The target is a DUF2218 domain-containing protein from Micromonosporaceae.

Target sequence: MPTTTATVRTDRPERYIKQLVSHMGRKIPAELATDGTGTLRFPTGGRVTLTPTDGALILLADATDAAGLAAAEDVVARHLIRFAAHEQLTVTWRPVGVDADAEDPR

Starting nanobody, numbered sequentially along the chain: QVQLQESGGGLVEAGGSLRLSCLGSGLTAYIVLMGWFRQAPGKEREFVASILPPSGRTNYADSVKGRFTISRDNAKNTVYLQMSSLKPEDTAVYYCAGRLSEGRAVWGQGTQVTVSS

This is the structural model for those sequences.
């Protein structure tokens, strides 16, 4: 399954997760865990997990195919940018290796 | 920032089982991928297994499929490698590794697993 991640710098990760889960939950399965992690499941086969950290919102997207991945990425990014218009959030997706992603020696 | 510590290695007879643990500390919320690698003396390090913490999706090297299981306990910031049906060729130093959301990797110090015939 193709997989990407984005690190969104913000002082309000929990706020945006809650807002996105609430907004999308009217249309798609969306869950907010007790630890503040959000999960969105898209009908196009995509899934996005939103994890709060101190100073950032970590996004992890995966899907059954590339088209589903791109659709989920686009929906999440557009909504976050719109919700945070005053903050000018940047969402940049990068691939995540899952099978042969060898780590460099230290 | 992020530190990883392995435990659970040791000496075990062929056909036996062993469970490795990898404890994360620090800014562990930044870890988007966790995995196990191993290196036998005189050989290159090789991938063993990985897990995507949020989704729980796993991946395995062909040489360990059906024998090893990777899992995570998010509440304990710990990743496990359950090893079963061990063979002498599984003898190696096993390393826990994590990939951060910005792309950087972090490594544990390694734990020795020795499988006697």
């Amino acid at each position: 399954m193709p997989t990407t991640t984005a690190t969104v710098r913000t002082d309000r990760p929990e706020r945006y997760i809650k807002q996105l889960v609430s907004h999308m939950g009217r249309k798609i399965p969306a869950e907010l865990a007790t630890d503040g992690t959000g999960t969105l499941r898209f009908p196009t086969g995509g899934r996005v997990t939103l994890t709060p950290t101190d100073g950032a919102l970590i996004l992890l997207a995966d899907a059954t195919d590339a088209a589903g991945l791109a659709a989920a990425e686009d929906v999440v990014a557009r909504h976050l940018i719109r919700f945070a218009a005053h903050e000018q959030l940047t969402v940049t997706w990068r691939p995540v290796g899952v099978d042969a992603d060898a780590e460099d020696p230290r | 920032q992020v530190q990883l510590q392995e435990s659970g290695g040791g000496l075990v007879e062929a056909g036996g089982s062993l469970r490795l643990s990898c404890l994360g500390s620090g800014l562990t919320a930044y870890i988007v991928l966790m995995g196990w690698f191993r290196q036998a003396p005189g050989k290159e390090r090789e991938f063993v297994a990985s897990i995507l913490p949020p989704s729980g999706r796993t991946n395995y090297a062909d040489s360990v499929k059906g024998r090893f299981t990777i899992s995570r306990d998010n509440a304990k910031n710990t990743v496990y490698l359950q090893m079963s049906s061990l063979k002498p060729e599984d003898t190696a130093v096993y390393y826990c590794a994590g990939r951060l959301s910005e792309g950087r990797a972090v490594w544990g110090q390694g734990t020795q697993v020795t499988v006697s015939s």

Nothing here comes from the lab: the structures and the effect of every substitution are computed predictions.

The first step is Leu33→Glu + Pro54→Leu + Ala105→Val, and the predicted effect on binding is unfavorable. In the parent sequence, the best design so far, CDR1's Leu33 packs against the target's Val96, CDR2's Pro54 rests on the target's Thr49 and Leu60, and CDR3's Ala105 has no steady partner. The variant has no reliable binding pose. A charge beside a hydrophobic valine is a plausible cause, but the three substitutions cannot be separated.

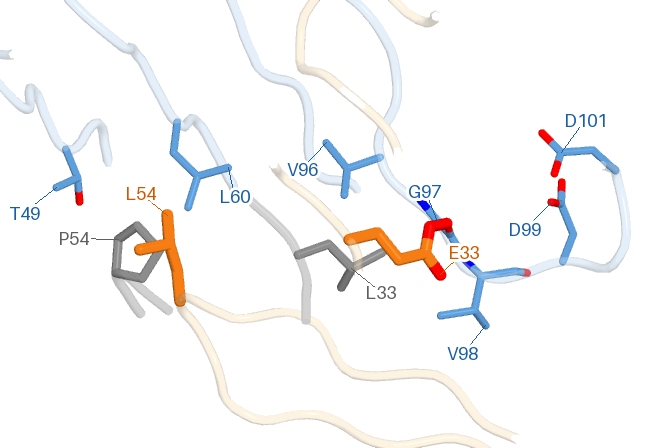
Leu33→Glu and Pro54→Leu near the target's Val96, Thr49 and Leu60, with old side chains in gray, new ones in orange and target residues in blue. In every panel, a dashed line is a polar contact in that particular model; the text goes by what most predictions agree on, which may be fewer bonds.

Gly103→Thr, if tested, should come out behind the parent sequence. This CDR3 glycine only grazes the target's Arg94, yet with threonine the model cannot place the nanobody confidently. So faint a contact does not explain the result. Glycine can adopt backbone angles that a branched residue resists, and the loop may depend on that freedom.

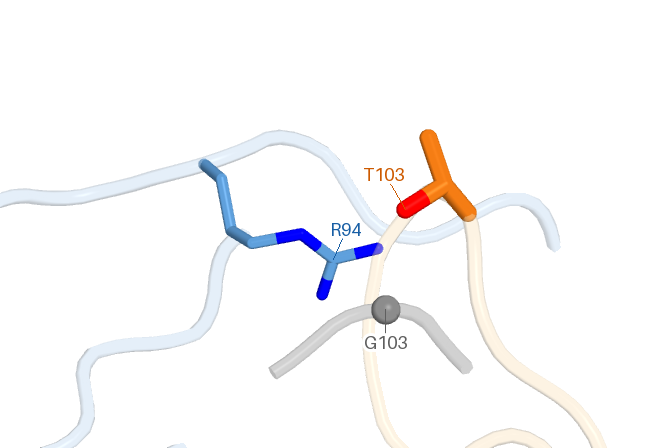
Gly103→Thr near the target's Arg94, with the variant overlaid on the parent's pose.

Tyr30→Gly + Ser101→Val is flagged as lowering predicted affinity. In the parent sequence, CDR1's Tyr30 hydrogen-bonds to the target's Thr53 and packs on Thr53 and Ile58. CDR3's Ser101 also touches Ile58 and hydrogen-bonds to the target's Thr7. Glycine removes the whole ring and valine has no hydroxyl, so either could be why no convincing complex emerges.

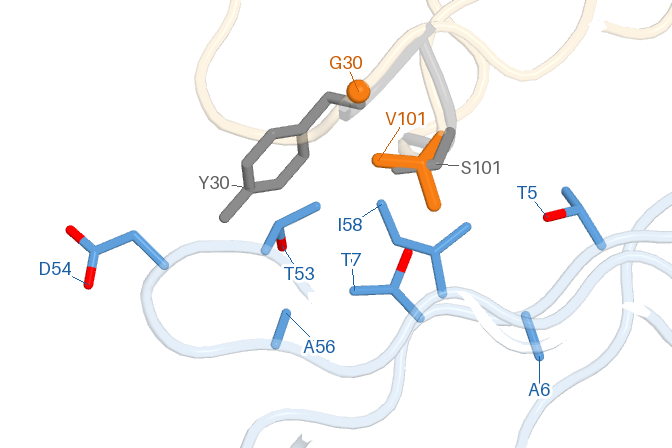
Tyr30→Gly and Ser101→Val beside the target's Thr7, Thr53 and Ile58.

Leu52→Ile + Gly103→His is predicted to weaken binding. Leu52, in CDR2, lies against Thr3 and Leu60 on the target's strands. Isoleucine is just as hydrophobic but branches closer to the backbone, which could spoil the fit. The variant's pose is uncertain, though, and losing Gly103 may be enough to account for that.

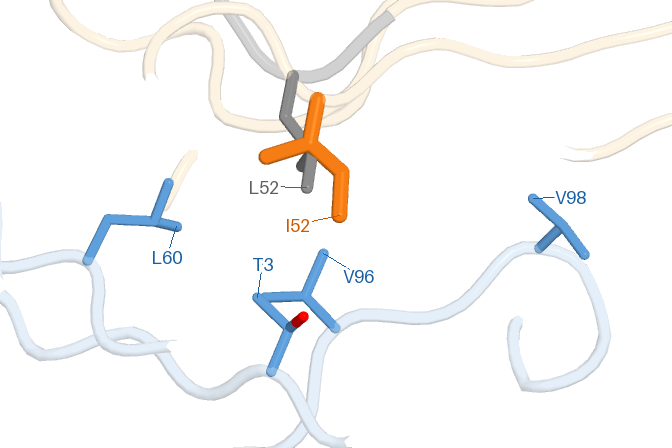
Leu52→Ile near the target's Thr3 and Leu60.

For Leu52→Ile + Asn59→Asp + Gly103→Lys, the model expects binding to fall. CDR2's Asn59 has no consistent target contact to lose, while the lysine brings a positive charge near the target's Arg94. Again there is no dependable pose. Since isoleucine at 52 has both times come with a replacement of Gly103, its own effect remains unknown.

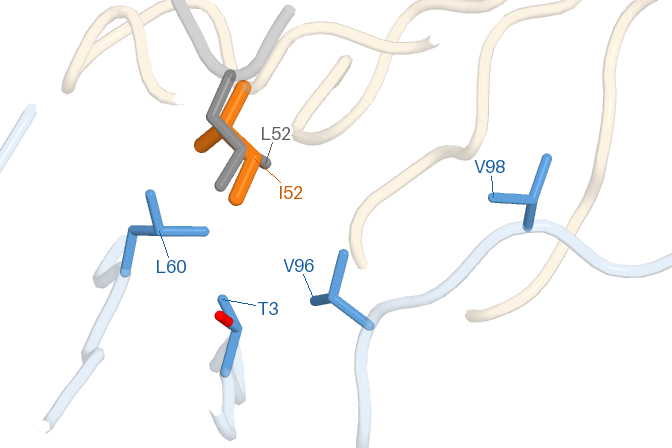
Leu52→Ile with the target's Thr3, Leu60, Val96 and Val98 around it.

There is reason to expect that Ala29→Ser + Tyr30→Leu + Leu52→Arg makes binding weaker. The parent sequence meets the target's Thr53 with both Ala29 and Tyr30 of CDR1, and covers the target's Leu60 with Leu52. This step alters both patches, removing an aromatic ring from one and putting a charge into the other. The model finds no clear arrangement for the complex, and no one substitution can be blamed.

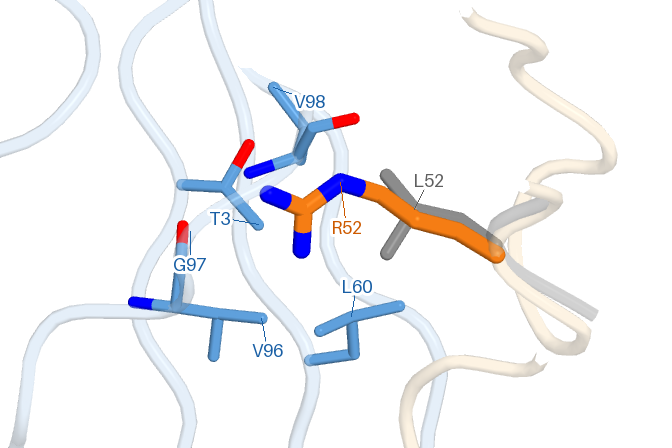
Leu52→Arg near the target's Thr3 and Leu60, with the variant overlaid on the parent's pose.

The computed verdict on Gly103→Glu + Arg104→Trp is unfavorable. Glutamate might seem a natural partner for the target's Arg94, and CDR3's Arg104 has no steady contact to give up. Still, no trustworthy pose appears. Neutral, positive and negative side chains at 103 have now all featured in poorer designs, which points more toward loop shape or space than toward charge.

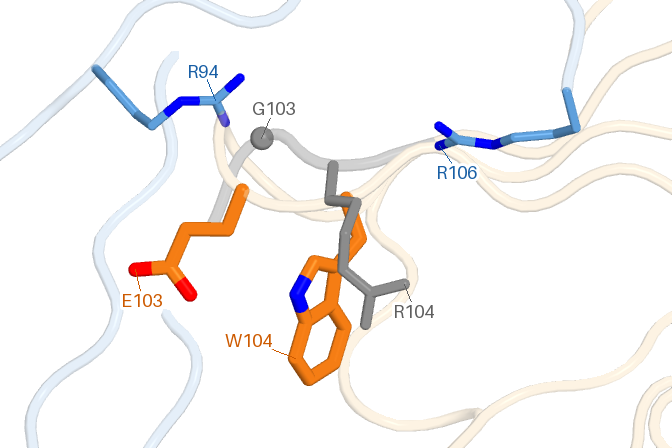
Gly103→Glu and Arg104→Trp with the target's Arg94 and Arg106, overlaid on the parent's pose.

Val32→Glu + Pro54→Tyr + Arg99→Ile would be expected to trail the parent sequence. CDR3's Arg99 forms salt bridges with the target's Asp101 and Glu103, which isoleucine cannot do. CDR1's Val32, which brushes the target's Thr5 and Ile58, becomes charged, and a large ring replaces the compact proline over the target's Thr49 and Leu60. Any of these might leave the binding mode unresolved, as it is here.

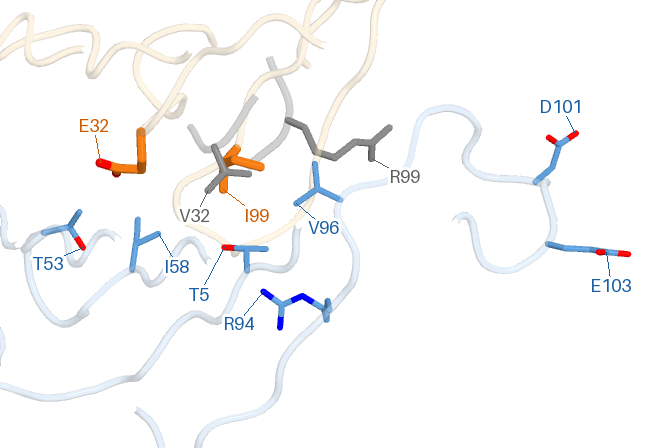
Val32→Glu and Arg99→Ile near the target's Thr5, Ile58, Asp101 and Glu103.

With Arg57→Tyr + Ala105→Tyr, predicted affinity goes down. Arg57, in CDR2, packs against the target's Met1 and forms a salt bridge with its Asp62. Tyrosine could offer packing but no positive charge, and the variant does not dock convincingly. The missing salt bridge is a reasonable suspect, although the added bulk at 105 could also matter.

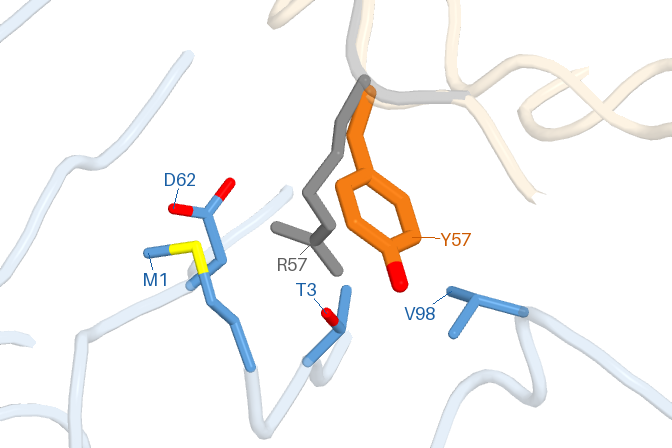
Arg57→Tyr near the target's Met1, Thr3 and Asp62, with the variant overlaid on the parent's pose.

Ser101→Met + Gly103→Ile + Arg104→Trp weakens binding in the prediction. Three large hydrophobic side chains enter CDR3 at once, displacing both the hydroxyl that bonds to the target's Thr7 and the flexible glycine near its Arg94. The model settles on no pose. Extra hydrophobic surface helps only if the loop can present it to a matching patch, and here it apparently cannot.

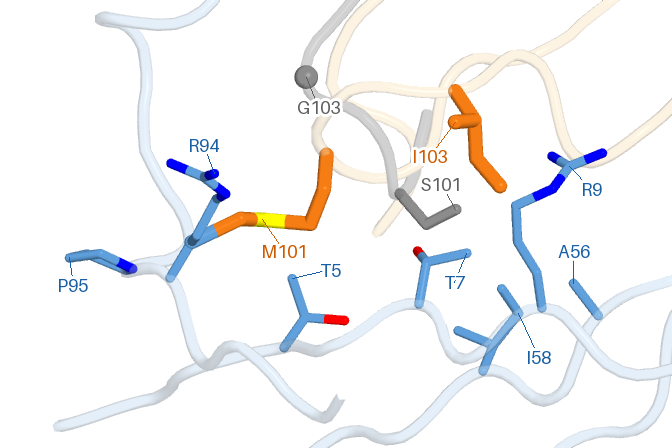
Ser101→Met and Gly103→Ile near the target's Thr7, Ile58 and Arg94.

The model expects binding to drop with Asn59→Gln + Ala97→Val + Arg99→Glu. Neither Asn59 nor Ala97, at the base of CDR3, steadily touches the target in the parent sequence. Arg99 does, and reversing its charge would turn attraction to the target's Asp101 and Glu103 into repulsion. That is the likeliest reading of the uncertain pose, though the substitution is not tested alone.

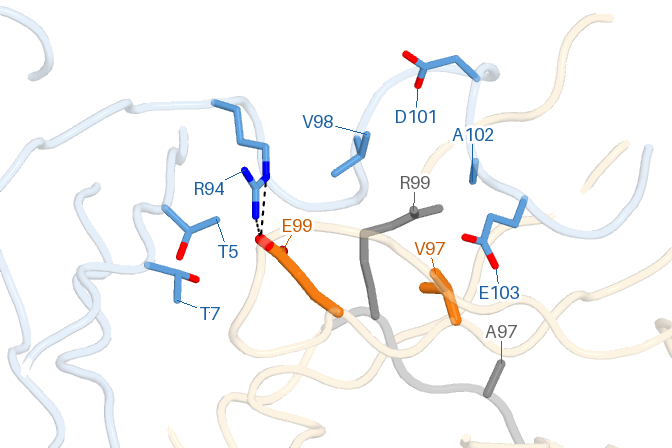
Ala97→Val and Arg99→Glu with the target's Asp101, Ala102 and Glu103.

Leu52→Lys is likely, on the model's reading, to make binding weaker. This substitution alone is enough to cost the design its confident pose. Leucine gives the target's Thr3 and Leu60 a nonpolar surface to pack against, whereas lysine brings a charge that prefers water. Together with the isoleucine and arginine variants, this suggests a site that suits leucine's chemistry and perhaps its exact shape.

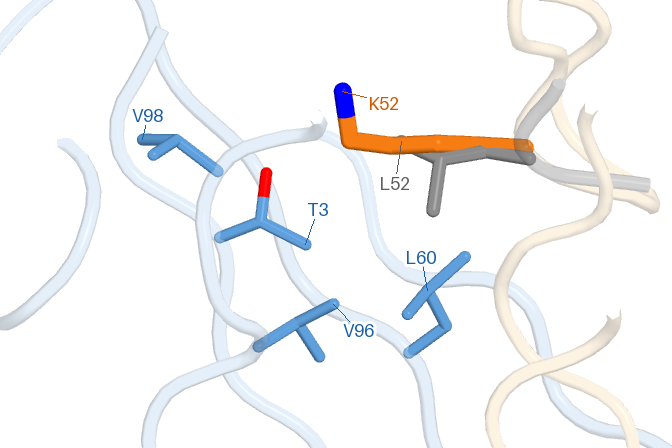
Leu52→Lys beside the target's Thr3 and Leu60.

Tyr30→Asn + Leu33→Gln + Gly98→Ala gets an unfavorable prediction. Two polar amides replace the side chains that pack on the target's Thr53, Ile58 and Val96, while CDR3's Gly98 has no regular contact. Asparagine can still hydrogen-bond, but it offers little of a ring's surface. The complex cannot be modelled with confidence, plausibly because so much nonpolar packing is gone.

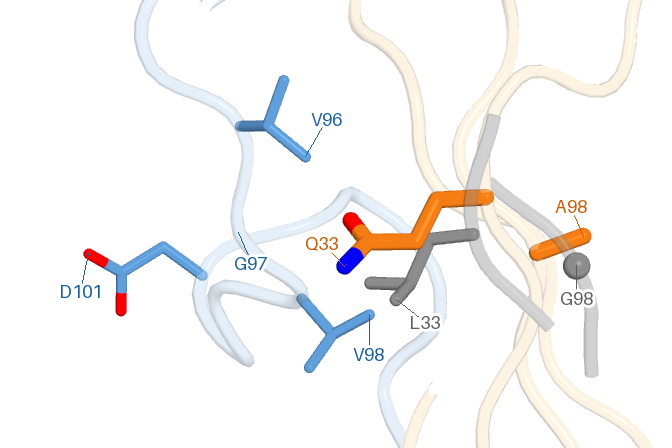
Leu33→Gln and Gly98→Ala near the target's Val96, Gly97 and Val98.

Tested by itself, Leu33→Ser should fall short of the parent sequence. Serine is short and polar, a poor stand-in for leucine against the target's Val96, and no reliable pose remains. Glutamate and glutamine at 33 also appeared in poorer designs, so the position seems to need a hydrophobic side chain.

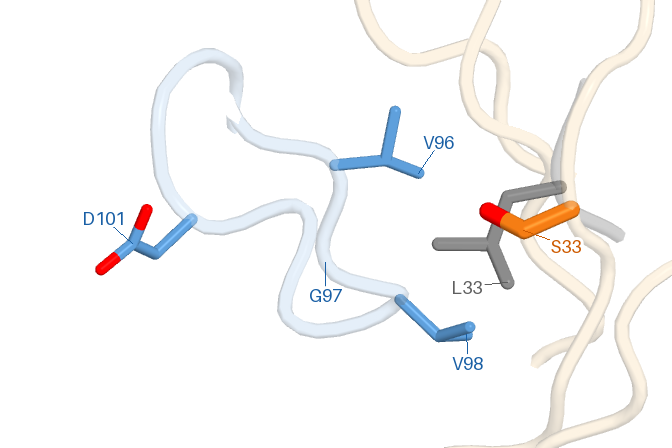
Leu33→Ser near the target's Val96.

Tyr30→Phe + Ser55→Leu sends predicted affinity sharply up. CDR2's Ser55 only skims the target's Arg47 and Asp62, but leucine packs against both and reaches Thr49 and Leu60 as well. Phe30 gives up the hydrogen bond to the target's Thr53, keeps the packing on Thr53 and Ile58, and adds Ala56. Elsewhere, the binder's Val32 now meets the target's Leu60. Framework residue Trp107 trades its contact with the target's Arg106 for Pro105 and a hydrogen bond to the backbone of Glu103.

Leucine filling an underused patch is an attractive explanation, though the gain belongs to the pair. Both substitutions are carried into the new parent sequence.

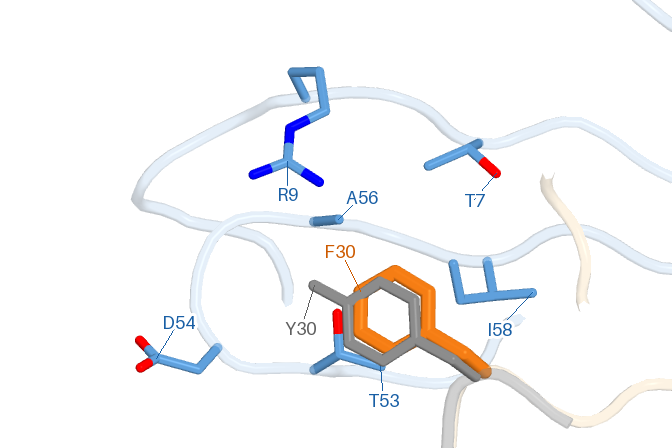
Tyr30→Phe among the target's Thr53, Ala56 and Ile58.

Pro54→Thr is predicted to strengthen binding greatly. Proline packs on the target's Thr49 and Leu60, but its side chain cannot hydrogen-bond. Threonine lets go of Leu60, keeps the packing on Thr49 and adds a hydrogen bond to it. Next door, Leu55 gains a backbone hydrogen bond to the target's Arg47 and a contact with Ala61, so removing the rigid proline may let CDR2 settle closer.

Leucine and tyrosine at 54 appeared in poorer designs, albeit with other substitutions and an earlier parent. A small polar residue therefore seems a better explanation than the loss of proline alone. Thr54 joins the parent sequence.

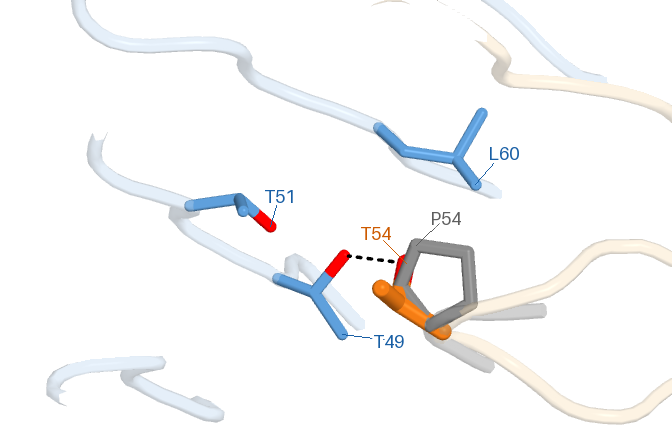
Pro54→Thr beside the target's Thr49, Thr51 and Leu60.

For Phe30→Tyr + Pro53→Val + Ala105→Arg, the model expects binding to rise. Ala105 only brushes the target's Pro105, whereas arginine reaches the target's Asp104, packing against it and forming a salt bridge. CDR2's Val53 just touches the target's Leu60, where proline had no steady contact. The restored Tyr30 packs on the target's Thr53 and Ile58, losing Ala56 without recovering its original hydrogen bond.

The salt bridge is the most visible gain and suits this acidic stretch of the target, but it is not isolated from the other changes. All three substitutions are kept.

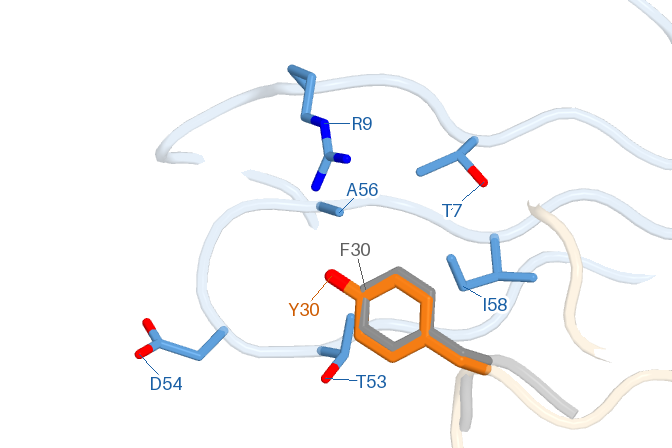
Phe30→Tyr near the target's Thr53, Ala56 and Ile58.

There is reason to expect that Leu55→Tyr + Glu102→Tyr makes binding weaker, and the parent sequence stays. The variant does make new contacts. Tyr55 still packs on the target's Arg47, Thr49, Leu60 and Asp62, and hydrogen-bonds to Thr49 and to the backbone of Thr49 and Leu60. In CDR3, where Glu102 only skimmed the target's Thr7 and Arg94, Tyr102 makes a backbone hydrogen bond to Thr7. The binder's Tyr30, Phe47 and Thr54 also pick up packing on the target's Thr7, Val98 and Leu60, respectively.

However, position 55 loses its backbone bond to Arg47 and its contact with Ala61, and Thr54 loses its bond to Thr49. The binder's Ala29 and Val32 slip off the target's Thr53 and Leu60. The larger ring may disrupt a well-fitted CDR2, though Tyr102 could share the responsibility.

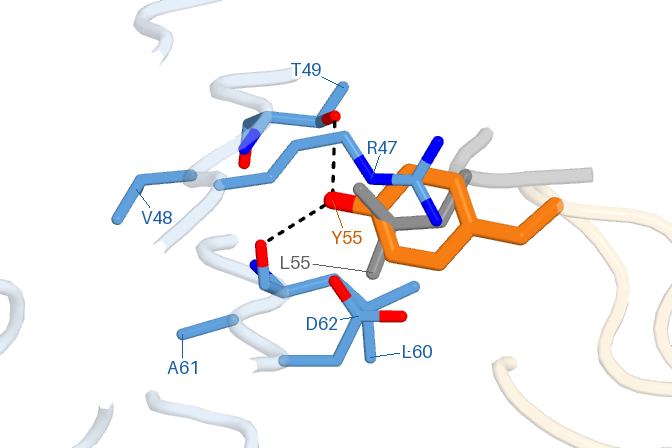
Leu55→Tyr among the target's Arg47, Thr49, Leu60, Ala61 and Asp62.

The best design overall differs from the start by Pro53→Val + Pro54→Thr + Ser55→Leu + Ala105→Arg. It has a confidently modelled interface and is predicted to bind far better than the starting nanobody.

Final sequence: QVQLQESGGGLVEAGGSLRLSCLGSGLTAYIVLMGWFRQAPGKEREFVASILVTLGRTNYADSVKGRFTISRDNAKNTVYLQMSSLKPEDTAVYYCAGRLSEGRRVWGQGTQVTVSS

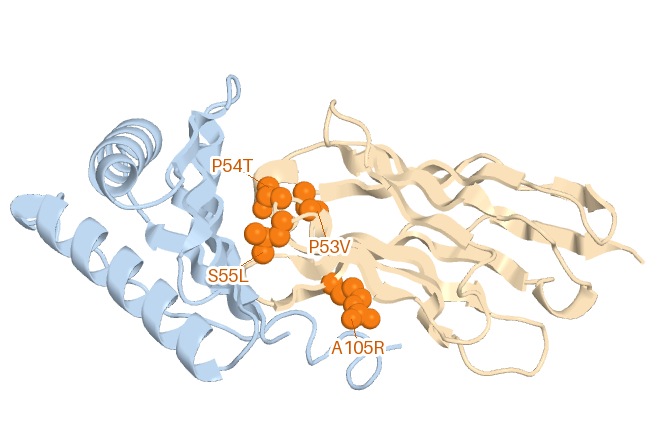
The whole final complex, with the target in pale blue, the binder in pale orange and the side chains that differ from the start as orange spheres.

Against this target, the predictions favor a CDR2 that fits closely over the strands around the target's Thr49 and Leu60. That means leucine at binder position 52, a small hydrogen-bonding threonine at 54, and leucine at 55 spanning the patch from the target's Arg47 to Asp62. In CDR1, they favor an aromatic ring at 30, either tyrosine or phenylalanine, against the target's Thr53 and Ile58. Ala29 and Val32 add packing, and a hydrophobic Leu33 covers the target's Val96.

Around this packing, the best design pairs Arg57 with the target's Asp62, Arg105 with Asp104, and Ser101 with Thr7. Arg99 also looks worth keeping, although its starting salt bridges are not among the final contacts.

The clearest things to avoid are lysine at 52, serine at 33 and threonine in place of Gly103, each of which is predicted to hurt on its own. Evidence from combined substitutions adds caution about other polar residues at 33 and 52, any other replacement of Gly103, loss of the ring at 30, and large rings at 54 or 55.